Biochemist: The target is plastocyanin, and the binder is a 91-residue miniprotein.
Target sequence: MKATLRAPASRAGAVRPVASLKAAVSRVASVAGVSVASLAVTLAAHADVTVKLGADSGALAFVPETVTIKSGETVNFVNNAGFPHNVVFDEDAVPEGVNADAISRGDLLNAPGETYSVKLSAPGEYGYYCEPHQGAGMVGKIVVQ
Starting binder: GRIKIFIVNGKEVPEPLDSAAGPLFYDIKERLKDYIEELYMEEYAPKVPIIWIRLKDKKLSKKEALRIAEKAREEVLKNYPGYDIGIIVRN

Modelled complex:
């Protein structure tokens, strides 16, 4: 029993730590208590969309699999079930001029409720996947209008 | 707790004990031995290991390496129901 029990949070440096930079995640913008007028303008102009990482059943899926947003809106990927997960954009499936690596979250999300947020402005289709589960069909798409 | 296993240029690594990841790890190592710079396994929870593959530059595409590794994974998992073995391939 003892050798198979794992504390999920311990990430003793993987031999090749992917960029664990969280600078691209704008966590404060979603929850910060700004002025009422600022919040109203922000909410009206930049509605957030949520995508679950893992279905409630534990199925390895992005839920919803496809979402549509307006240019400049944010997608919040929320770690839900069946983790660990990540969000990697396919360089061959993003609009021309978009840097897939710059909008990807290569570091794993291991805790329930852990979130990765990305703001997308270039119109077009953005294909992405969960690296550890890509072979299991865990793929998704964002359509930016 | 997690288990870390390293194989670099054929150097030995700790065996992943009591896990379907062991057979898969060595099958991947054999199929991709000329193309792997690093091969690493981490178990995030019981029956939830991830195998990490870093490829040598310009020898084999990431897509082709994933295809080979996923075929091995399918074969191993036939005998290990309940396992969620992730595979990550990077350059």
């Amino acid at each position: 029993m003892k050798a198979t029990l794992r504390a999920p949070a311990s990430r003793a440096g993987a031999v090749r730590p992917v960029a664990s930079l969280k600078a691209a995640v704008s966590r404060v913008a979603s929850v910060a208590g700004v002025s009422v007028a600022s919040l109203a303008v922000t909410l009206a102009a930049h509605a957030d969309v949520t995508v679950k990482l893992g279905a409630d059943s534990g199925a390895l899926a992005f839920v919803p699999e496809t979402v549509t947003i307006k240019s400049g809106e944010t997608v919040n990927f929320v770690n839900n079930a069946g983790f660990p997960h990540n969000v990697v954009f396919d360089e061959d499936a993003v609009p021309e001029g978009v840097n897939a690596d710059a909008i990807s979250r290569g570091d794993l999300l291991n805790a329930p409720g852990e979130t990765y947020s990305v703001k997308l402005s270039a119109p077009g289709e953005y294909g992405y996947y969960c690296e550890p589960h890509q072979g299991a069909g865990m793929v998704g798409k964002i359509v930016v209008q | 707790g997690r288990i870390k296993i390293f194989i670099v240029n054929g150097k030995e690594v700790p065996e992943p004990l009591d896990s379907a990841a062991g057979p898969l790890f060595y099958d991947i190592k054999e199929r991709l031995k000329d193309y792997i710079e690093e091969l690493y396994m981490e178990e995030y929870a019981p029956k939830v290991p991830i195998i990490w593959i870093r490829l040598k530059d310009k020898k084999l595409s990431k897509k082709e390496a994933l295809r080979i590794a996923e075929k091995a994974r399918e074969e191993v998992l036939k005998n290990y129901p309940g396992y969620d073995i992730g595979i990550i391939v990077r350059n």
Every structure and every shift in binding discussed here comes from computation, not from an experiment. The starting design is the first current lead. Round one changes a glycine on the binder's strand 5: G86T. What happens?

Structural biologist: It ranks far worse, so the starting design stays the lead. Gly86 only grazes the target's Pro132, yet with threonine there the model no longer settles on a trustworthy bound arrangement. Threonine is bulkier than glycine, and there may be little room for a side chain at this spot.

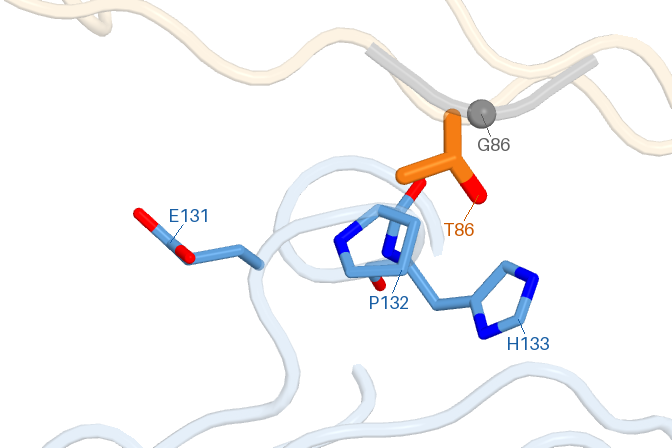
G86T, with the old side chain in gray, the new one in orange and the target's Glu131, Pro132 and His133 in blue; the variant is laid onto the earlier design's pose. The close-ups each come from a single predicted structure, whose polar contacts are dashed; the text goes by what most predictions agree on, which may be fewer bonds.

Biochemist: Next, two mutations together on that same lead: G1N in the loop at the start of the chain, and R54E on strand 4. Does the pair matter?

Structural biologist: Hardly. The double mutant ranks about level with the current lead, which is kept. Neither position holds a steady contact with the target before or after, although the predicted pose shifts. With no contact to gain or lose, a flat result is unsurprising, even though R54E reverses a charge.

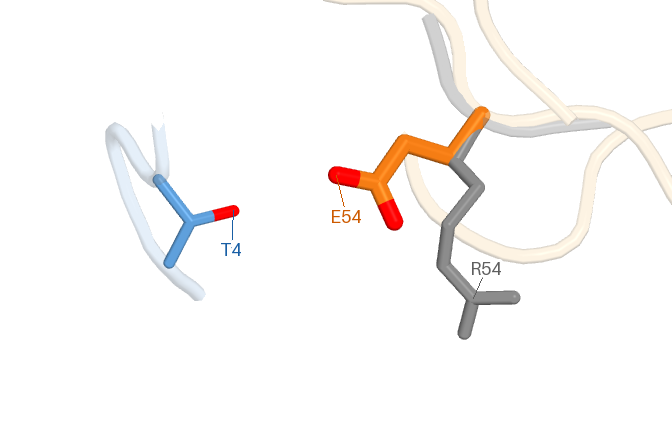
R54E, with the old binder laid onto the new pose and the target's Thr4 drawn.

Biochemist: Now D84E, on strand 5. It keeps the negative charge but lengthens the side chain. How does it fare?

Structural biologist: There is no real change in rank, and the lead stays put. Asp84 hydrogen-bonds to the target's His133. Glu84 loses that bond and lies lightly against the target's Gly82 and Phe83 instead, in a shifted pose. The extra length probably moves the acid away from the histidine, and the prediction doesn't penalize the loss.

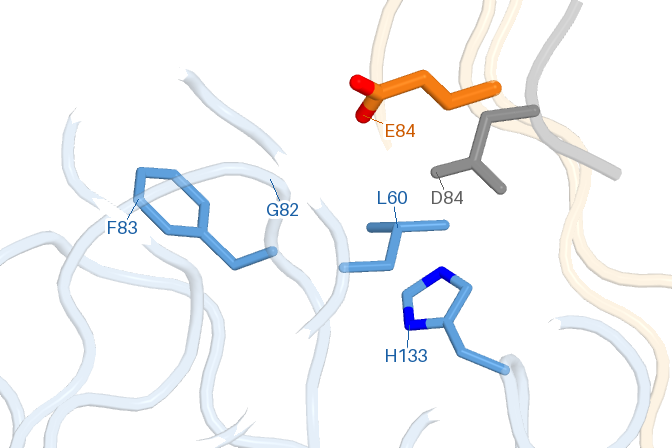
D84E beside the target's Leu60, Gly82, Phe83 and His133.

Biochemist: Strand 3 next, with Y44P. What does proline do in place of the tyrosine?

Structural biologist: It makes a poorer predicted binder, so Tyr44 remains. The tyrosine packs against three target residues: Pro84, Leu108 and Asn110. Proline keeps only Pro84, and the pose moves. The likely reason is size: proline has no broad aromatic ring with which to cover all three.

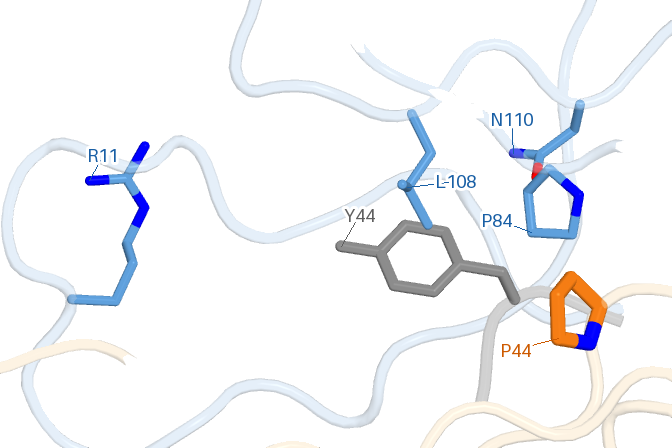
Y44P with the target's Arg11, Pro84, Leu108 and Asn110.

Biochemist: The fifth round puts a charge where a large aromatic was: W52R, on strand 4. Better or worse?

Structural biologist: Better. This is the new current lead, and Arg52 is carried forward. The contacts don't explain why. Trp52 packs on the target's Leu108, whereas Arg52 just brushes it, and nearby Ile50 loses its packing on the target's Pro132 as the pose shifts. On paper the interface shrinks, so the gain must come from something this contact picture doesn't show.

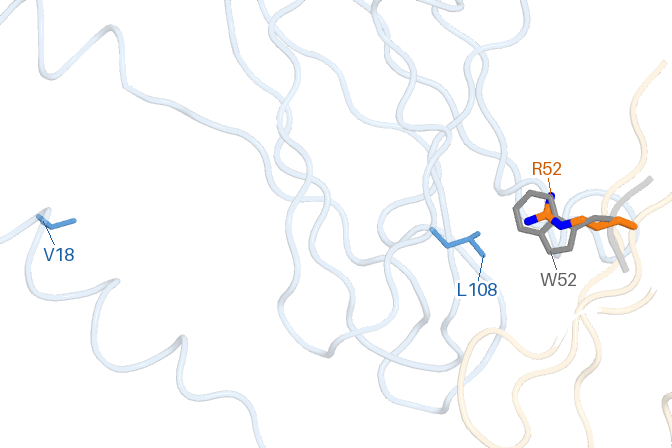
W52R near the target's Val18 and Leu108.

Biochemist: With Arg52 in place, E70Q on helix 2 swaps an acid for its neutral, similarly sized counterpart. Is the charge needed?

Structural biologist: It appears so, because this variant ranks far worse and the lead doesn't change. Glu70 packs on the target's Gly135 and Ala136, and its side chain hydrogen-bonds to the backbone of Ala136. Gln70 has only light contact with Gln134 and Gly135. Elsewhere, the binder's Lys62 loses a hydrogen bond to the target's Tyr129, Leu66 its packing on Gln134, and Asp84 its bond to His133; Arg90 gains one to the backbone of Gly106. As the two side chains are so alike in size, the missing charge is the likeliest cause.

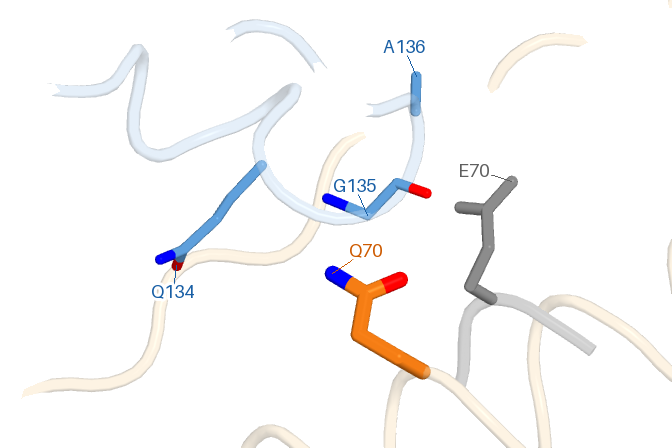
E70Q with the target's Gln134, Gly135 and Ala136.

Biochemist: One turn further along helix 2, R73E reverses a charge. What is the effect?

Structural biologist: A large drop in rank, and Arg73 is retained. It touches the target's Leu60 and Ala136 only lightly, but the glutamate version gives no bound pose that can be relied on. Such slight contacts can't account for so big a loss; the switch from positive to negative is the natural suspect.

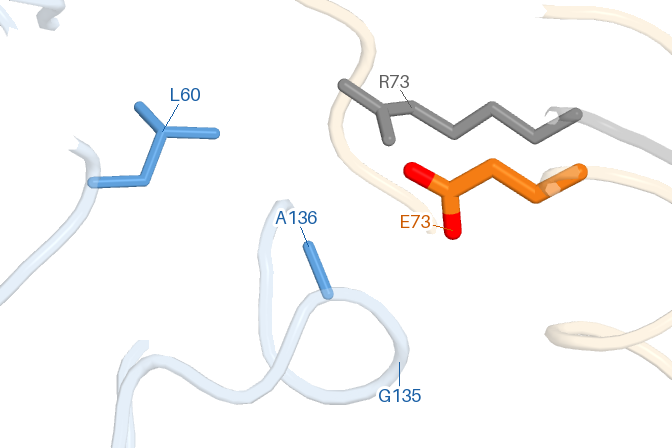
R73E, the variant laid onto the earlier design's pose, with the target's Leu60, Gly135 and Ala136.

Biochemist: Staying on helix 2, what about L66D, an acid in place of a greasy side chain?

Structural biologist: It is far worse in the ranking, so Leu66 stays. The leucine packs on the target's Gln134. With aspartate, the model loses confidence in any docked arrangement. A small charged group is a poor substitute for a hydrophobic one that packs, which probably explains the result.

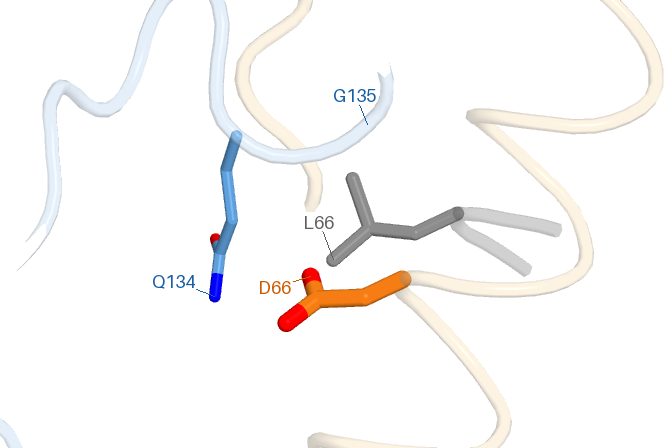
L66D, the variant laid onto the earlier design's pose, with the target's Gln134 and Gly135.

Biochemist: A gentler mutation follows on strand 4: V48L, one hydrophobic residue for a slightly larger one. Does it help?

Structural biologist: No, it ranks worse, and the lead stands. Val48 packs on the target's Pro84, but Leu48 merely skims Phe83. Other contacts trade places: Ile50 regains Pro132 and Arg90 bonds to the backbone of Gly106, while Lys62 loses Tyr129, Glu70 loses Ala136 and Asp84 loses His133. Leucine's extra bulk may simply fit less well against the proline.

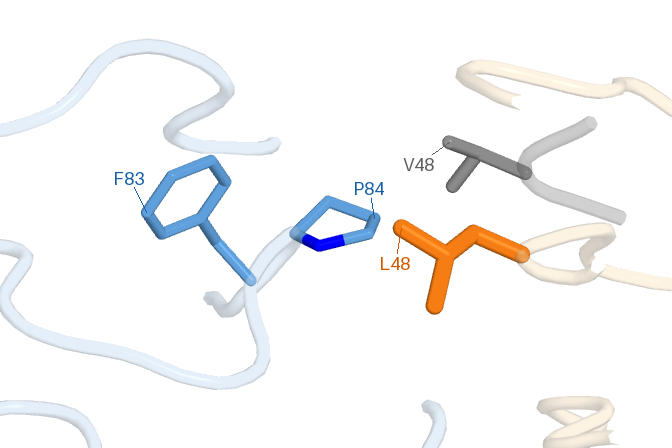
V48L with the target's Phe83 and Pro84.

Biochemist: Back to position 66 on helix 2, this time with an aromatic: L66F. What does the prediction say?

Structural biologist: It ranks better and becomes the current lead, now carrying Arg52 and Phe66. Both leucine and phenylalanine pack on the target's Gln134. Around them, Ile50 packs on Pro132 again and the binder's Lys63 forms a salt bridge with the target's Asp92, whereas Val48 loses Pro84, Lys62 loses Tyr129 and Glu70 loses Gly135. Phenylalanine's larger hydrophobic surface may be what helps.

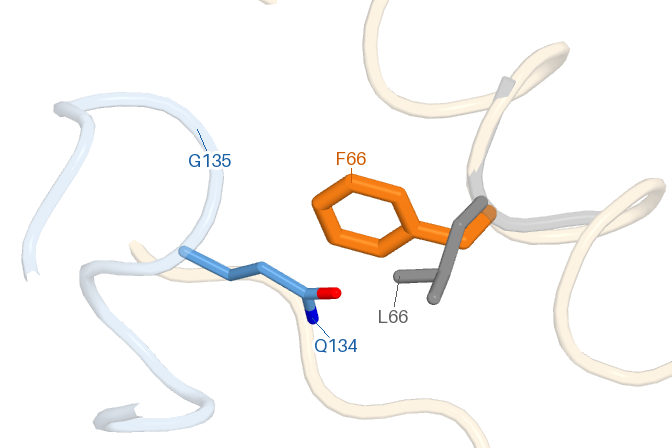
L66F, with the old binder laid onto the new pose and the target's Gln134 and Gly135 drawn.

Biochemist: Now a residue on strand 3 is trimmed to a stub: M41A. Does the new lead tolerate it?

Structural biologist: Not at all: it ranks far worse, and Met41 is kept. Yet neither methionine nor alanine has a steady contact with the target, and Tyr44 even gains a hydrogen bond to Asn110. The interface doesn't explain the fall. Perhaps the larger methionine supports the binder's own fold.

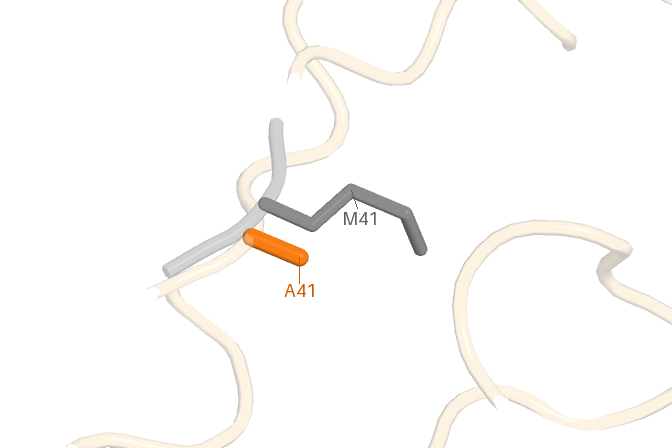
M41A, where no target residue is close enough to be drawn.

Biochemist: Another pair: Y44F on strand 3, which removes only a hydroxyl, and P49A on strand 4. Where does the double mutant land?

Structural biologist: Ahead of the lead. It is a better predicted binder, so both mutations are carried forward alongside Arg52 and Phe66. Phe44 still packs on the target's Pro84, Leu108 and Asn110, and position 49 has no steady contact either way. Ile50 adds packing on Leu108, and Ile87 gains a backbone hydrogen bond with Pro132. The ring evidently suffices at position 44 without its hydroxyl, but the two mutations were not separated, so neither can claim the gain.

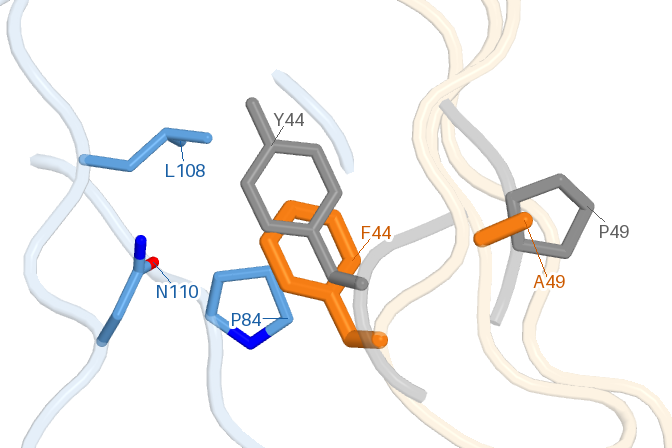
Y44F and P49A with the target's Pro84, Leu108 and Asn110.

Biochemist: On this lead, A45G on strand 3 is combined with F66R on helix 2. How does that pair do?

Structural biologist: Far worse, so Ala45 and Phe66 remain. Position 45 makes no steady target contact in either version. Phe66 gives up its packing on Gln134; Arg66 instead hydrogen-bonds to the backbone of the target's Glu131, and Arg73 stops packing on Gly135. Losing the hydrophobic ring is a plausible cause, though the glycine can't be ruled out.

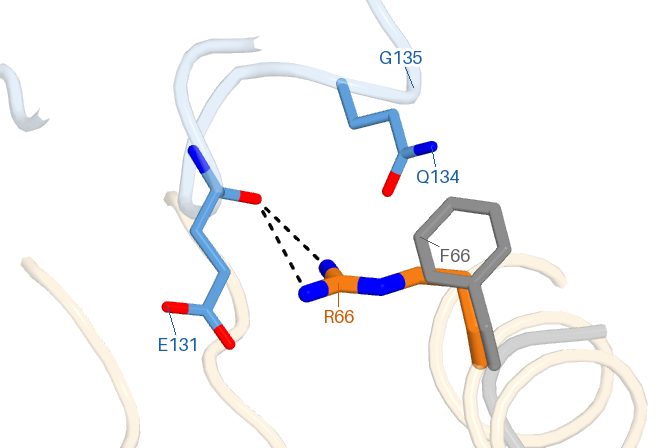
F66R with the target's Glu131, Gln134 and Gly135.

Biochemist: Then I87F on strand 5, which offers the target a larger hydrophobic group. Any benefit?

Structural biologist: None; it ranks worse, and Ile87 is kept. The backbone hydrogen bond with the target's Pro132 is there before and after, so the listed contacts don't reveal the problem. The ring's bulk may be hard to accommodate.

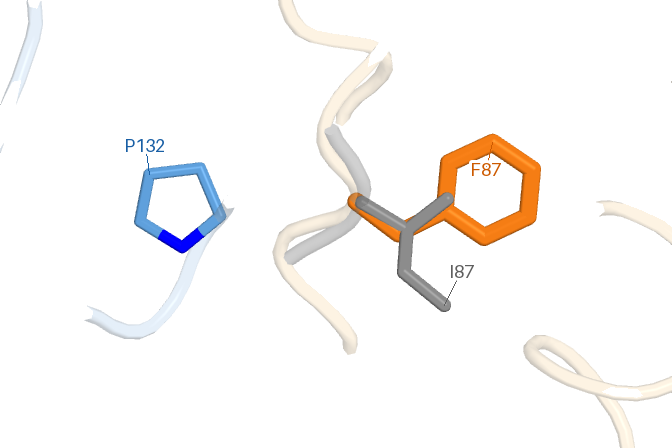
I87F beside the target's Pro132.

Biochemist: The next round removes two positive charges at once: K62S on helix 2 and R90M on strand 5. What is the cost?

Structural biologist: A plain one: the pair is a poorer predicted binder, and the lead is unchanged. Lys62 lightly touches the target's Glu91 and Asp101, while Arg90 makes a salt bridge with Glu131. Ser62 and Met90 hold no steady contact. Losing positive charge near three acids fits the result, but the two shares can't be divided.

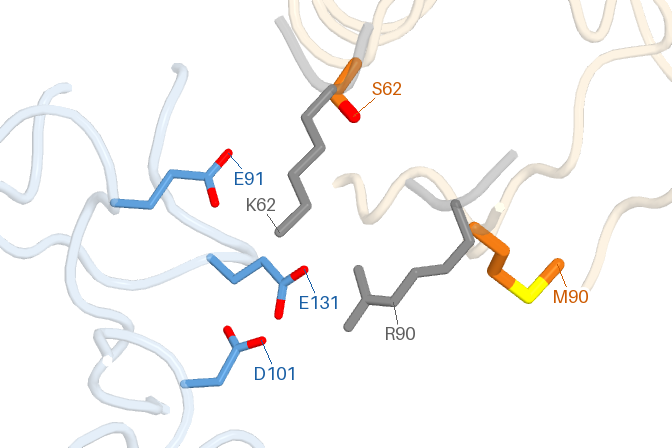
K62S and R90M with the target's Glu91, Asp101 and Glu131.

Biochemist: Strand 4 again, with two mutations: I50K and R52H. Does the lead absorb them?

Structural biologist: No, it ranks far worse, and no dependable pose emerges. Ile50 packs on the target's Pro84, Leu108 and Pro132, while Arg52 only brushes Leu108. A charged lysine in that hydrophobic setting is the likelier culprit, but histidine at 52 was never tried alone.

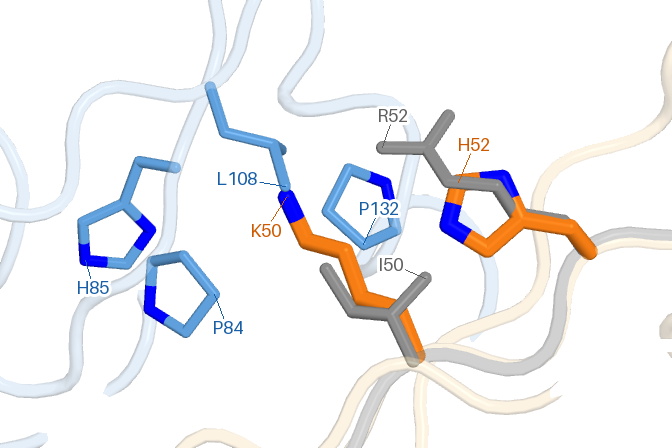
I50K and R52H, the variant laid onto the earlier design's pose, with the target's Pro84, His85, Leu108 and Pro132.

Biochemist: And E70K, which returns to helix 2 and turns the acid into a base?

Structural biologist: That too ranks far worse, so Glu70 stays. Both side chains pack on the target's Gly135. Phe66 gains packing on that glycine and Arg73 loses it, which is little to set against so large a fall. Reversing the charge is the probable reason, in line with what the neutral glutamine did here.

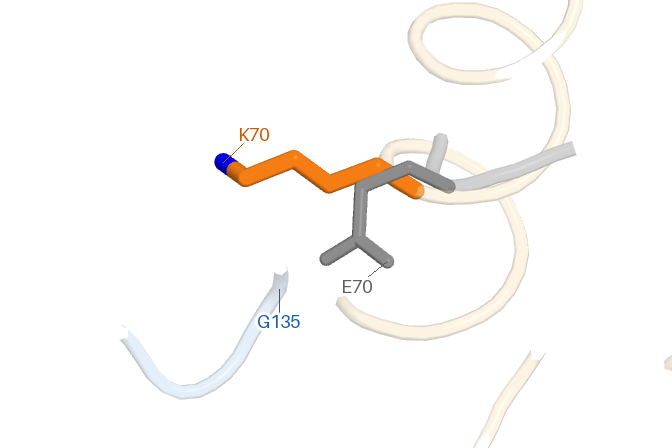
E70K with the target's Gly135.

Biochemist: So which design finishes on top?

Structural biologist: The one carrying W52R, L66F, Y44F and P49A. It ranks far better than the starting design, and its interface is modelled with confidence.
Final design: GRIKIFIVNGKEVPEPLDSAAGPLFYDIKERLKDYIEELYMEEFAPKVAIIRIRLKDKKLSKKEAFRIAEKAREEVLKNYPGYDIGIIVRN

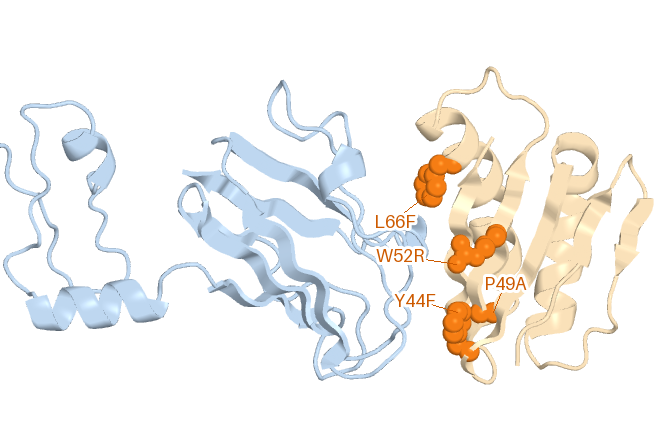
The whole final complex, with the target in pale blue, the binder in pale orange and the side chains that differ from the start as orange spheres.

Biochemist: What, then, does this target want from a binder?

Structural biologist: The predictions favor a hydrophobic patch flanked by well-placed charges. On the strands, position 44 wants an aromatic ring over the target's Pro84, Leu108 and Asn110. Position 50 suits isoleucine, and lysine there looks risky, though it was tested only alongside a second mutation. Valine is preferred to leucine at 48, and isoleucine to phenylalanine at 87. On helix 2, position 66 wants a hydrophobic side chain against Gln134, with phenylalanine ahead of leucine; aspartate fails there, and arginine did so in a pair.

Biochemist: And the charges?

Structural biologist: Keep glutamate at 70, since neither glutamine nor lysine replaces it, and avoid a negative charge at 73. Positive residues at 62 and 90 face target acids and seem worth keeping, although they were only removed together. Position 84 accepts either acid. Arginine beats tryptophan at 52 for reasons the contacts leave open. Finally, leave Gly86 free of a bulkier side chain, and don't trim Met41 just because it makes no contact with the target.